The starting design is an antibody Fv against a DUF402 domain-containing protein from Rhodobacterales. All structures and binding effects described here are computed, and none has been measured.

Target: MSSMTDQLMAEQLAQHGTMQFAITAPTFRIKRPGARPLIFEGVELAMAMSFTPSLPNWYEVNLYRTSDQRFVVAVRLFFQSEAEQDQIRAWDFETLDQALEKLSQYDAGQDVRVSLDQADLSLPPAELAAMALELRARVDSARRHFASLLGEFFFELDTIKVPVPRGRA

Starting design: VH: QVQLQQSGGGLVQPGGSMKIFCAASGFTSDSDDMDWVRQSPEKGLEWVAEIDPDSEEEETYYAESVKGRFTITRDDSKSRMSLQMNSLRAEDTGIYYCSGMRKFRSYWGQGTTVTVSS VL: DIQLTQTPLSLPVSLGDQASISCRSSQSAPLRPFNKRVHWYLQKPGQSPKLLIYKLFIRASGVPDRFSGSGSGTDFTLKISSVEAEDLGVYFCSQDYNGLTFGGGTKLEIK

Backbone model:
């Protein structure tokens, strides 16, 4: 813990999770394409997801505390189309601050897929430029969407009752 | 598109054994866990066992009430899951469903009745 | 294990009525993520269960918008804004936060 507020928050999250699951702790398996699954016992501390029926894909963001005192973050991108493969990224960290920083620095623009075929490559330069502008707009939209989701996620996390010292906001 | 077709089941005496099957069509097994869930009037819906088809070791999990007596296995080349049930008891009587969930889609087999009675 | 208690056990309705089904978790101090691990199923007579509501409030594929789910803390609710004949059957809540458990069911039936 690097600050009193961070230390107090981590202690309350750990205590709350411990009280919630004092009898048993679930095992989580986070399957990651191209990597070994991340497997741990612990508790899920927070989750938010951006599903709406009108979107072709959505994010789920998860934060966990492990029984051996680590923190796991998952960013899951799901697709409504079964032809699209879901993207799942997960990381573990020694501190809560590191986990939250990873989320704050996540760039959803990296998840926007570009699909060009051979016919697209033969388009006039002006139409290729229009496609590039459309791609940029999709990247900006993904970034705004994820930022809104992350705001909801931190609100969910803050609603865990954490005592604050007298005189702090 | 995904359909689960179950087979097996029937009447068996206490202490006996039985094997039930679940075959998937239109299903890729590379990311979805598969479960057995049973239903009885006394206990309602009750989870029984799960197999993780993506793990190289095919990890399996069991409810405490069946651990040591039931074995779940999977044949990936045939998209078939099975549940071997040994040392059956009267409380194992019920309708057994194979089940999976992928995102907000679920698929359930039609159910297989297992009756343990003398 | 997390126990889920549903009320009522039987809910007689007239077609067109609004219906409300409750599910309560045995957790003593619920975490917000648990709420998002609650699901609803409908089992029609002679059929297997079918997913209705995913992760508290997301309608499964093909489920009409008259169905909605909500909840906070340990209390979860399924609402049907205008009951149709195809909605009759037994409704189950479930959770997969810690293990997989189901509620005891609520039978929606015609008066």
């Amino acid at each position: 813990m690097s600050s009193m507020t961070d230390q107090l928050m981590a202690e309350q999250l750990a205590q709350h999770g411990t009280m919630q699951f004092a009898i048993t702790a679930p095992t989580f398996r986070i399957k990651r394409p191209g990597a070994r699954p991340l497997i741990f016992e612990g508790v899920e501390l927070a989750m938010a997801m951006s599903f709406t029926p009108s979107l072709p894909n959505w994010y789920e963001v998860n934060l966990y505390r492990t029984s051996d005192q680590r923190f796991v973050v998952a960013v899951r991108l799901f697709f409504q189309s079964e032809a699209e493969q879901d993207q799942i990224r997960a990381w573990d960290f020694e501190t809560l601050d590191q986990a939250l920083e990873k989320l704050s620095q996540y760039d959803a623009g990296q998840d926007v897929r570009v699909s060009l075929d051979q016919a697209d490559l033969s388009l006039p330069p002006a139409e290729l430029a229009a496609m590039a502008l459309e791609l940029r707009a999709r990247v900006d939209s993904a970034r705004r969407h994820f930022a809104s989701l992350l705001g909801e996620f931190f609100f969910e996390l803050d609603t865990i009752k954490v005592p604050v010292p007298r005189g702090r906001a | 598109q995904v359909q689960l077709q179950q087979s097996g089941g029937g009447l068996v005496q206490p202490g006996g054994s039985m094997k039930i099957f679940c075959a998937a069509s239109g299903f890729t097994s590379d990311s979805d866990d598969m479960d057995w869930v049973r239903q009885s009037p006394e206990k309602g819906l009750e989870w029984v066992a799960e197999i993780d088809p993506d793990s190289e070791e095919e990890e399996t999990y069991y409810a405490e009430s069946v651990k040591g007596r039931f074995t779940i296995t999977r044949d990936d080349s045939k998209s078939r899951m099975s549940l071997q049930m040994n040392s059956l008891r009267a409380e194992d009587t019920g309708i057994y469903y194979c089940s999976g969930m992928r995102k907000f889609r679920s698929y359930w087999g039609q159910g297989t009745t297992v009756t343990v009675s003398s | 294990d997390i126990q889920l208690t549903q009320t009522p056990l039987s809910l007689p309705v007239s077609l067109g009525d609004q219906a409300s089904i409750s599910c309560r978790s045995s957790q003593s101090a619920p975490l917000r993520p648990f709420n998002k691990r609650v699901h609803w199923y409908l089992q029609k007579p002679g059929q297997s269960p079918k997913l209705l509501i995913y992760k508290l409030f997301i309608r499964a594929s093909g489920v009409p918008d008259r169905f909605s789910g909500s909840g906070s803390g340990t209390d979860f609710t399924l609402k049907i804004s205008s009951v149709e004949a195809e909605d009759l059957g037994v409704y189950f809540c479930s959770q997969d936060y810690n293990g997989l458990t189901f509620g005891g069911g609520t039978k929606l039936e015609i008066k």

Numbering is sequential along each chain. Acidic residues in heavy CDR-H1 and CDR-H2 pair with target R29 and K31. Heavy K103 and F104 lie against the target's aromatic F51, W58 and F78, while the light chain covers the target strand from V43 to M49.

## Step 1: heavy S31G and D54Y

If heavy S31G and D54Y are introduced, predicted binding is essentially unchanged. Heavy S31 only grazes target K31, and glycine makes no steady contact. Tyrosine gives up heavy D54's salt bridge to that lysine, suggesting the bridge is dispensable. The parent stays.

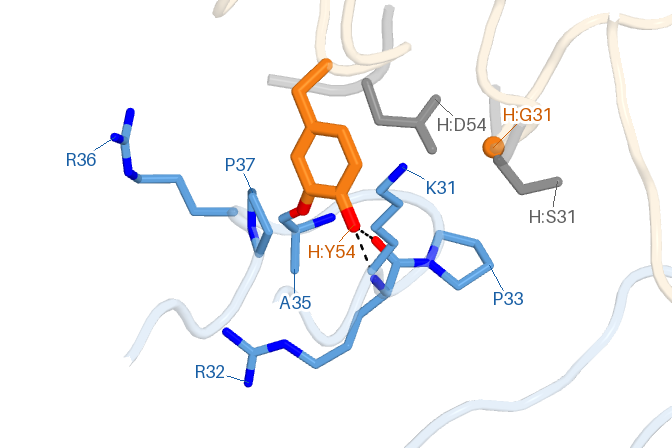
Heavy D54Y and S31G near target K31 and R36, with old side chains gray, new ones orange and target residues blue. In every panel, a dashed line is a polar contact in that particular model; the text goes by what most predictions agree on, which may be fewer bonds.

## Step 2: light R37K and Y97H

For the light R37K/Y97H variant, we expect binding on par with the parent's. Lysine preserves the salt bridge to target E44. Histidine loses the tyrosine's packing on target V43 and hydrogen bond to the E44 backbone, with no evident net cost. Neither change is kept.

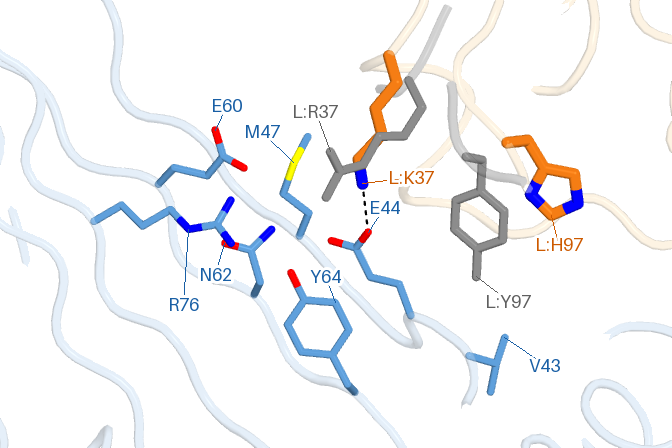
Light R37K and Y97H with target V43, E44 and R76.

## Step 3: heavy E59D and light I58V

Incorporating heavy E59D and light I58V reduces predicted affinity, and the parent stays. Heavy E59 pairs with target R29, and light I58 rests on target M49 and F51. Both replacements are a carbon shorter and may fall short of these partners, but no reliable pose emerges to confirm this.

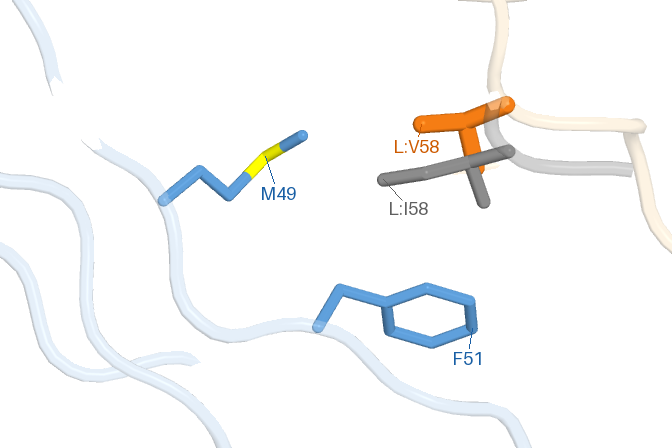
Light I58V beside target M49 and F51.

## Step 4: heavy R105I and light L31R

The heavy R105I/light L31R variant is predicted to lose affinity and is dropped. Isoleucine cannot reproduce heavy R105's salt bridge to target E82, and arginine puts a charge where light L31 packs against target H16, Q20 and V43. Either could hurt, but the variant's placement is too uncertain to say.

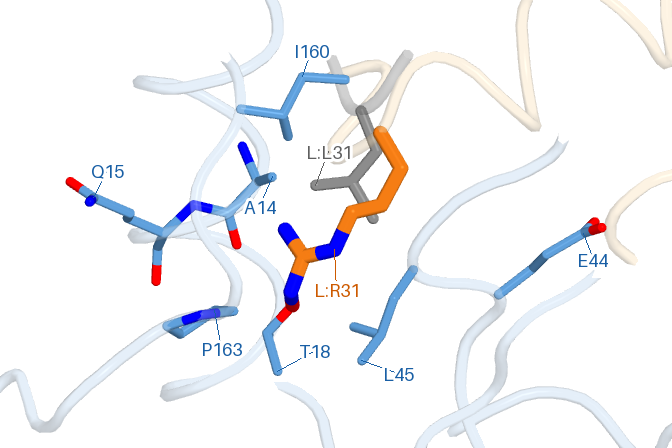
Light L31R with target residues including E44, L45 and I160.

## Step 5: light A29V and I58F

With light A29V and I58F, the predicted verdict is impaired binding, so the parent remains. Light A29 hydrogen-bonds to target Q20 through its backbone, and light I58 sits against target M49 and F51. Both replacements add bulk that may fit poorly, although the model settles on no dependable pose.

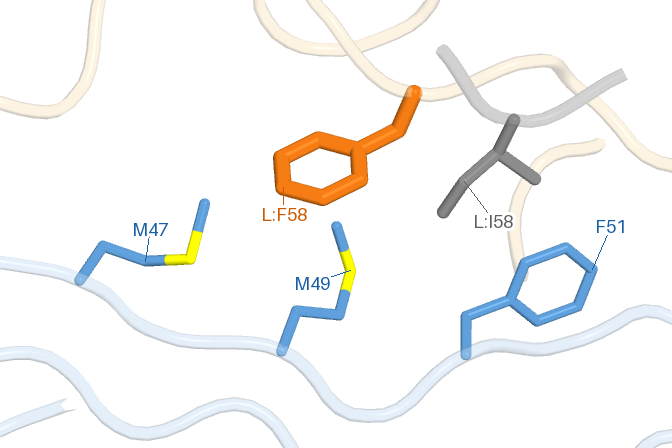
Light I58F near target M47, M49 and F51.

## Step 6: light R37Y and F57L

For light R37Y with F57L, we expect much stronger binding than the parent's. Light R37 pairs with target E44 but also lies near the like-charged target R76. Tyrosine hydrogen-bonds to E44 and packs against it, plausibly keeping the attraction without the repulsion.

Leucine loses light F57's faint contact with target M49, and light Y97 gains packing on target F28. The contacts point toward R37Y, though neither change is tested alone. Both are carried forward.

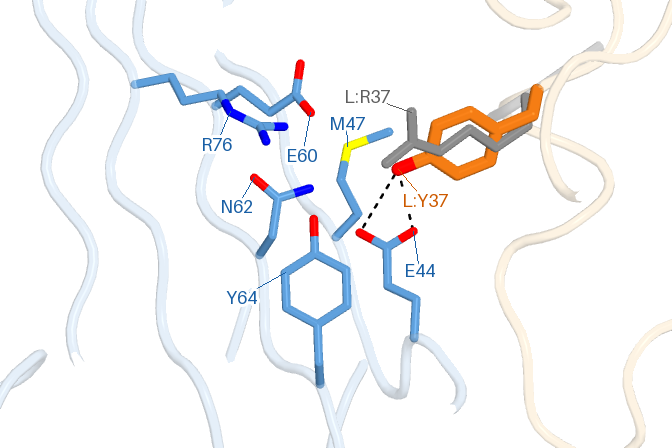
Light R37Y among target E44, E60 and R76.

## Step 7: heavy G26P and R105L

Incorporating heavy G26P and R105L lowers predicted affinity, and neither is retained. Heavy position 26 has no steady contact before or after. Leucine removes the salt bridge to target E82, and light Y97 loses contact with target F28. As in step 4, losing the charge may matter, though proline could also strain its loop.

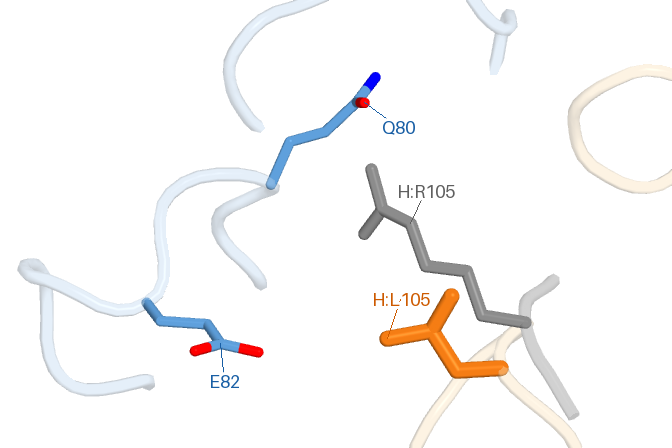
Heavy R105L near target Q80 and E82.

## Step 8: heavy E56Y and light P33V

The heavy E56Y/light P33V variant is predicted to gain affinity and becomes the parent. Heavy E56 has no steady partner, whereas tyrosine lies along the target loop of G34, A35 and R36 and hydrogen-bonds to the G34 backbone. Light V33 keeps the proline's packing on target E44 and A46, but not L45.

Heavy S31 and D52 add backbone hydrogen bonds to target K31 and R29, respectively, while light K55 loses its bridge to target E60. The new loop coverage may explain the gain, but the changes are not separated.

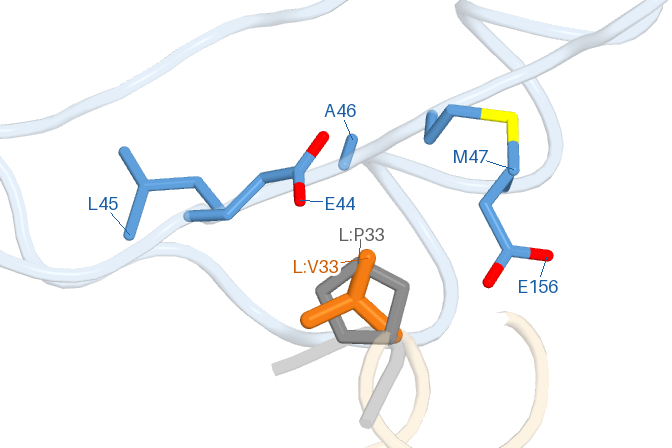
Light P33V against target E44, L45 and A46.

## Step 9: heavy P53S and light A29L

If heavy P53S and light A29L are introduced, predicted binding barely moves. Heavy P53 brushes target R29 and K31, and serine adds a backbone hydrogen bond to K31. Lost packing by heavy D52 on that lysine may offset this. Light position 29 has no steady contact either way. The parent stays.

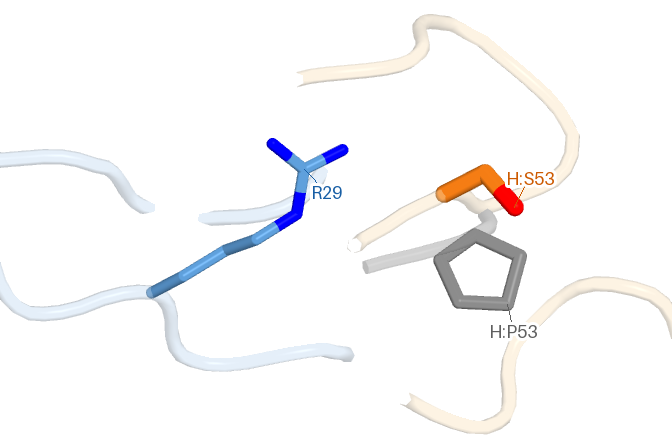
Heavy P53S near target R29.

## Step 10: heavy S55E and light P30V

For heavy S55E with light P30V, we expect binding comparable to the parent's, so neither is adopted. Neither original residue holds a steady contact, nor does the new valine. Glutamate hydrogen-bonds to the target G34 backbone, but light Y97 loses packing on target P26 and F28, perhaps cancelling the benefit.

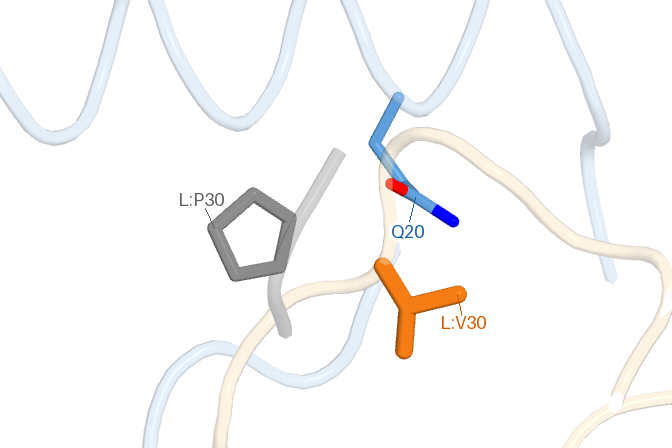
Light P30V near target Q20.

## Step 11: heavy S31D and light Y97R

Incorporating heavy S31D and light Y97R weakens predicted binding, and the parent is kept. Heavy position 31 retains its backbone hydrogen bond to target K31. Arginine preserves the tyrosine's packing on target F28 but loses P26 and E44. This may contribute, though histidine's tolerance in step 2 suggests the position's importance depends on the parent.

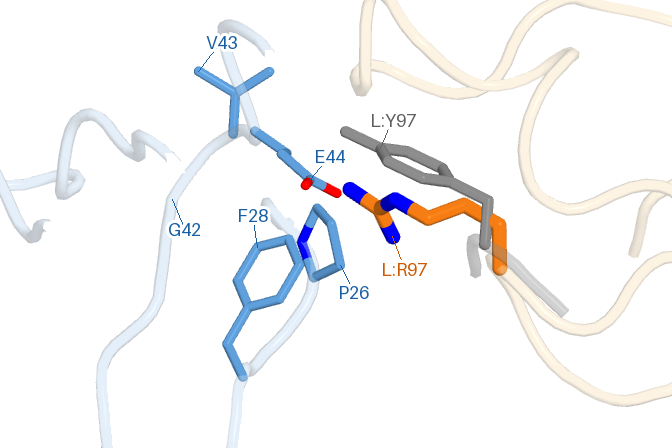
Light Y97R with target P26, F28 and E44.

## Step 12: light I58K and Y97I

The light I58K/Y97I variant is predicted to lose a great deal of affinity and is discarded. Lysine brings charge to the residue facing nonpolar target M49 and F51. Isoleucine lacks the ring and hydroxyl of the tyrosine that engages target P26, F28 and E44. Without a trustworthy pose, both explanations remain tentative.

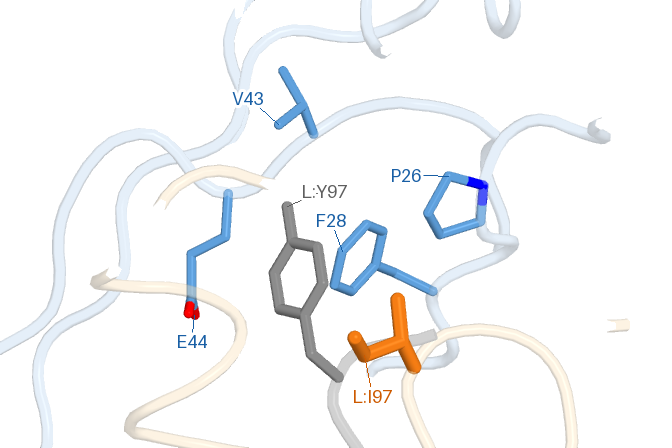
Light Y97I beside target P26, F28 and E44.

## Step 13: heavy D52E and light N98L

With heavy D52E and light N98L, the predicted verdict is poorer binding, leaving the parent in place. Light position 98 packs on target P26 either way. Heavy D52 bridges both target R29 and K31, whereas the longer glutamate holds only R29, without the backbone hydrogen bond. Heavy S31 and Y56 also lose hydrogen bonds, so side-chain length probably matters here.

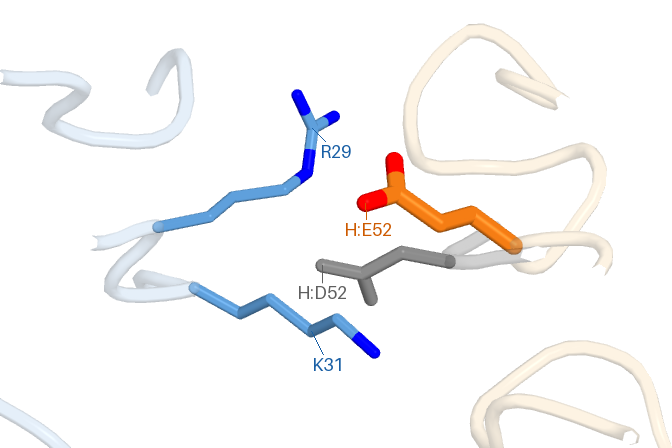
Heavy D52E with target R29 and K31.

## Step 14: heavy K103S and light Y37W

For heavy K103S with light Y37W, we expect far weaker binding, and the parent stands. Heavy K103 packs on target W58 and F78, hydrogen-bonds to the F79 backbone and pairs with D86. Serine keeps only F78, and the pose shifts. Tryptophan preserves the tyrosine's contacts with target E44, making the lost lysine the likelier cause.

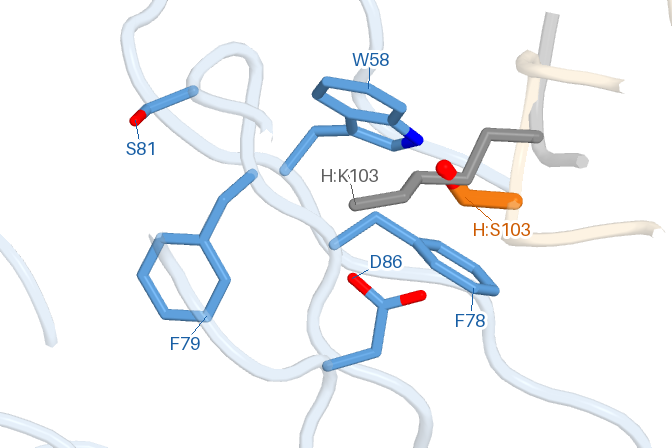
Heavy K103S among target W58, F78, F79 and D86.

## The best design and what the target favors

The best design comes from step 8 and carries heavy E56Y with light P33V, R37Y and F57L. It is predicted to bind far better than the start, with moderate confidence in the interface.

Final design: VH: QVQLQQSGGGLVQPGGSMKIFCAASGFTSDSDDMDWVRQSPEKGLEWVAEIDPDSYEEETYYAESVKGRFTITRDDSKSRMSLQMNSLRAEDTGIYYCSGMRKFRSYWGQGTTVTVSS VL: DIQLTQTPLSLPVSLGDQASISCRSSQSAPLRVFNKYVHWYLQKPGQSPKLLIYKLLIRASGVPDRFSGSGSGTDFTLKISSVEAEDLGVYFCSQDYNGLTFGGGTKLEIK

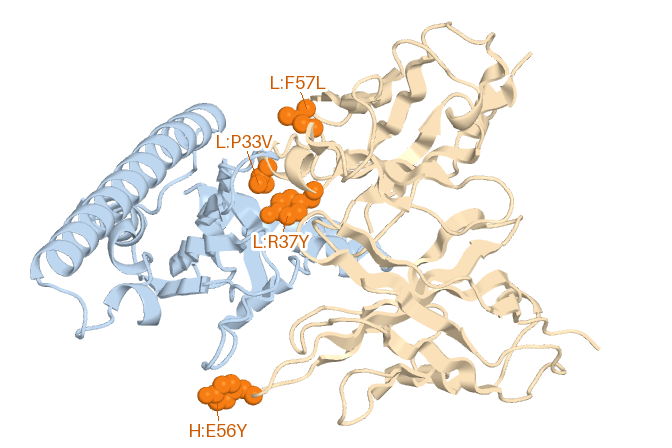
The whole final complex, with the target pale blue, the binder pale orange and side chains that differ from the start as orange spheres.

Since changes come in pairs, individual preferences are inferred. On the heavy chain, the predictions favor a short acid at 52 for target R29 and K31, and tyrosine at 56 along the target G34–R36 loop. They also favor lysine at heavy 103, spanning the target's aromatics to reach D86, and arginine at heavy 105 for target E82. On the light chain, they favor neutral, hydrogen-bonding tyrosines at 37 and 97 around target E44, and isoleucine at 58 against target M49 and F51.

The predictions argue against positive charge near target R76, lengthening heavy 52, shortening heavy 103, making heavy 105 nonpolar, and resizing or charging light 58.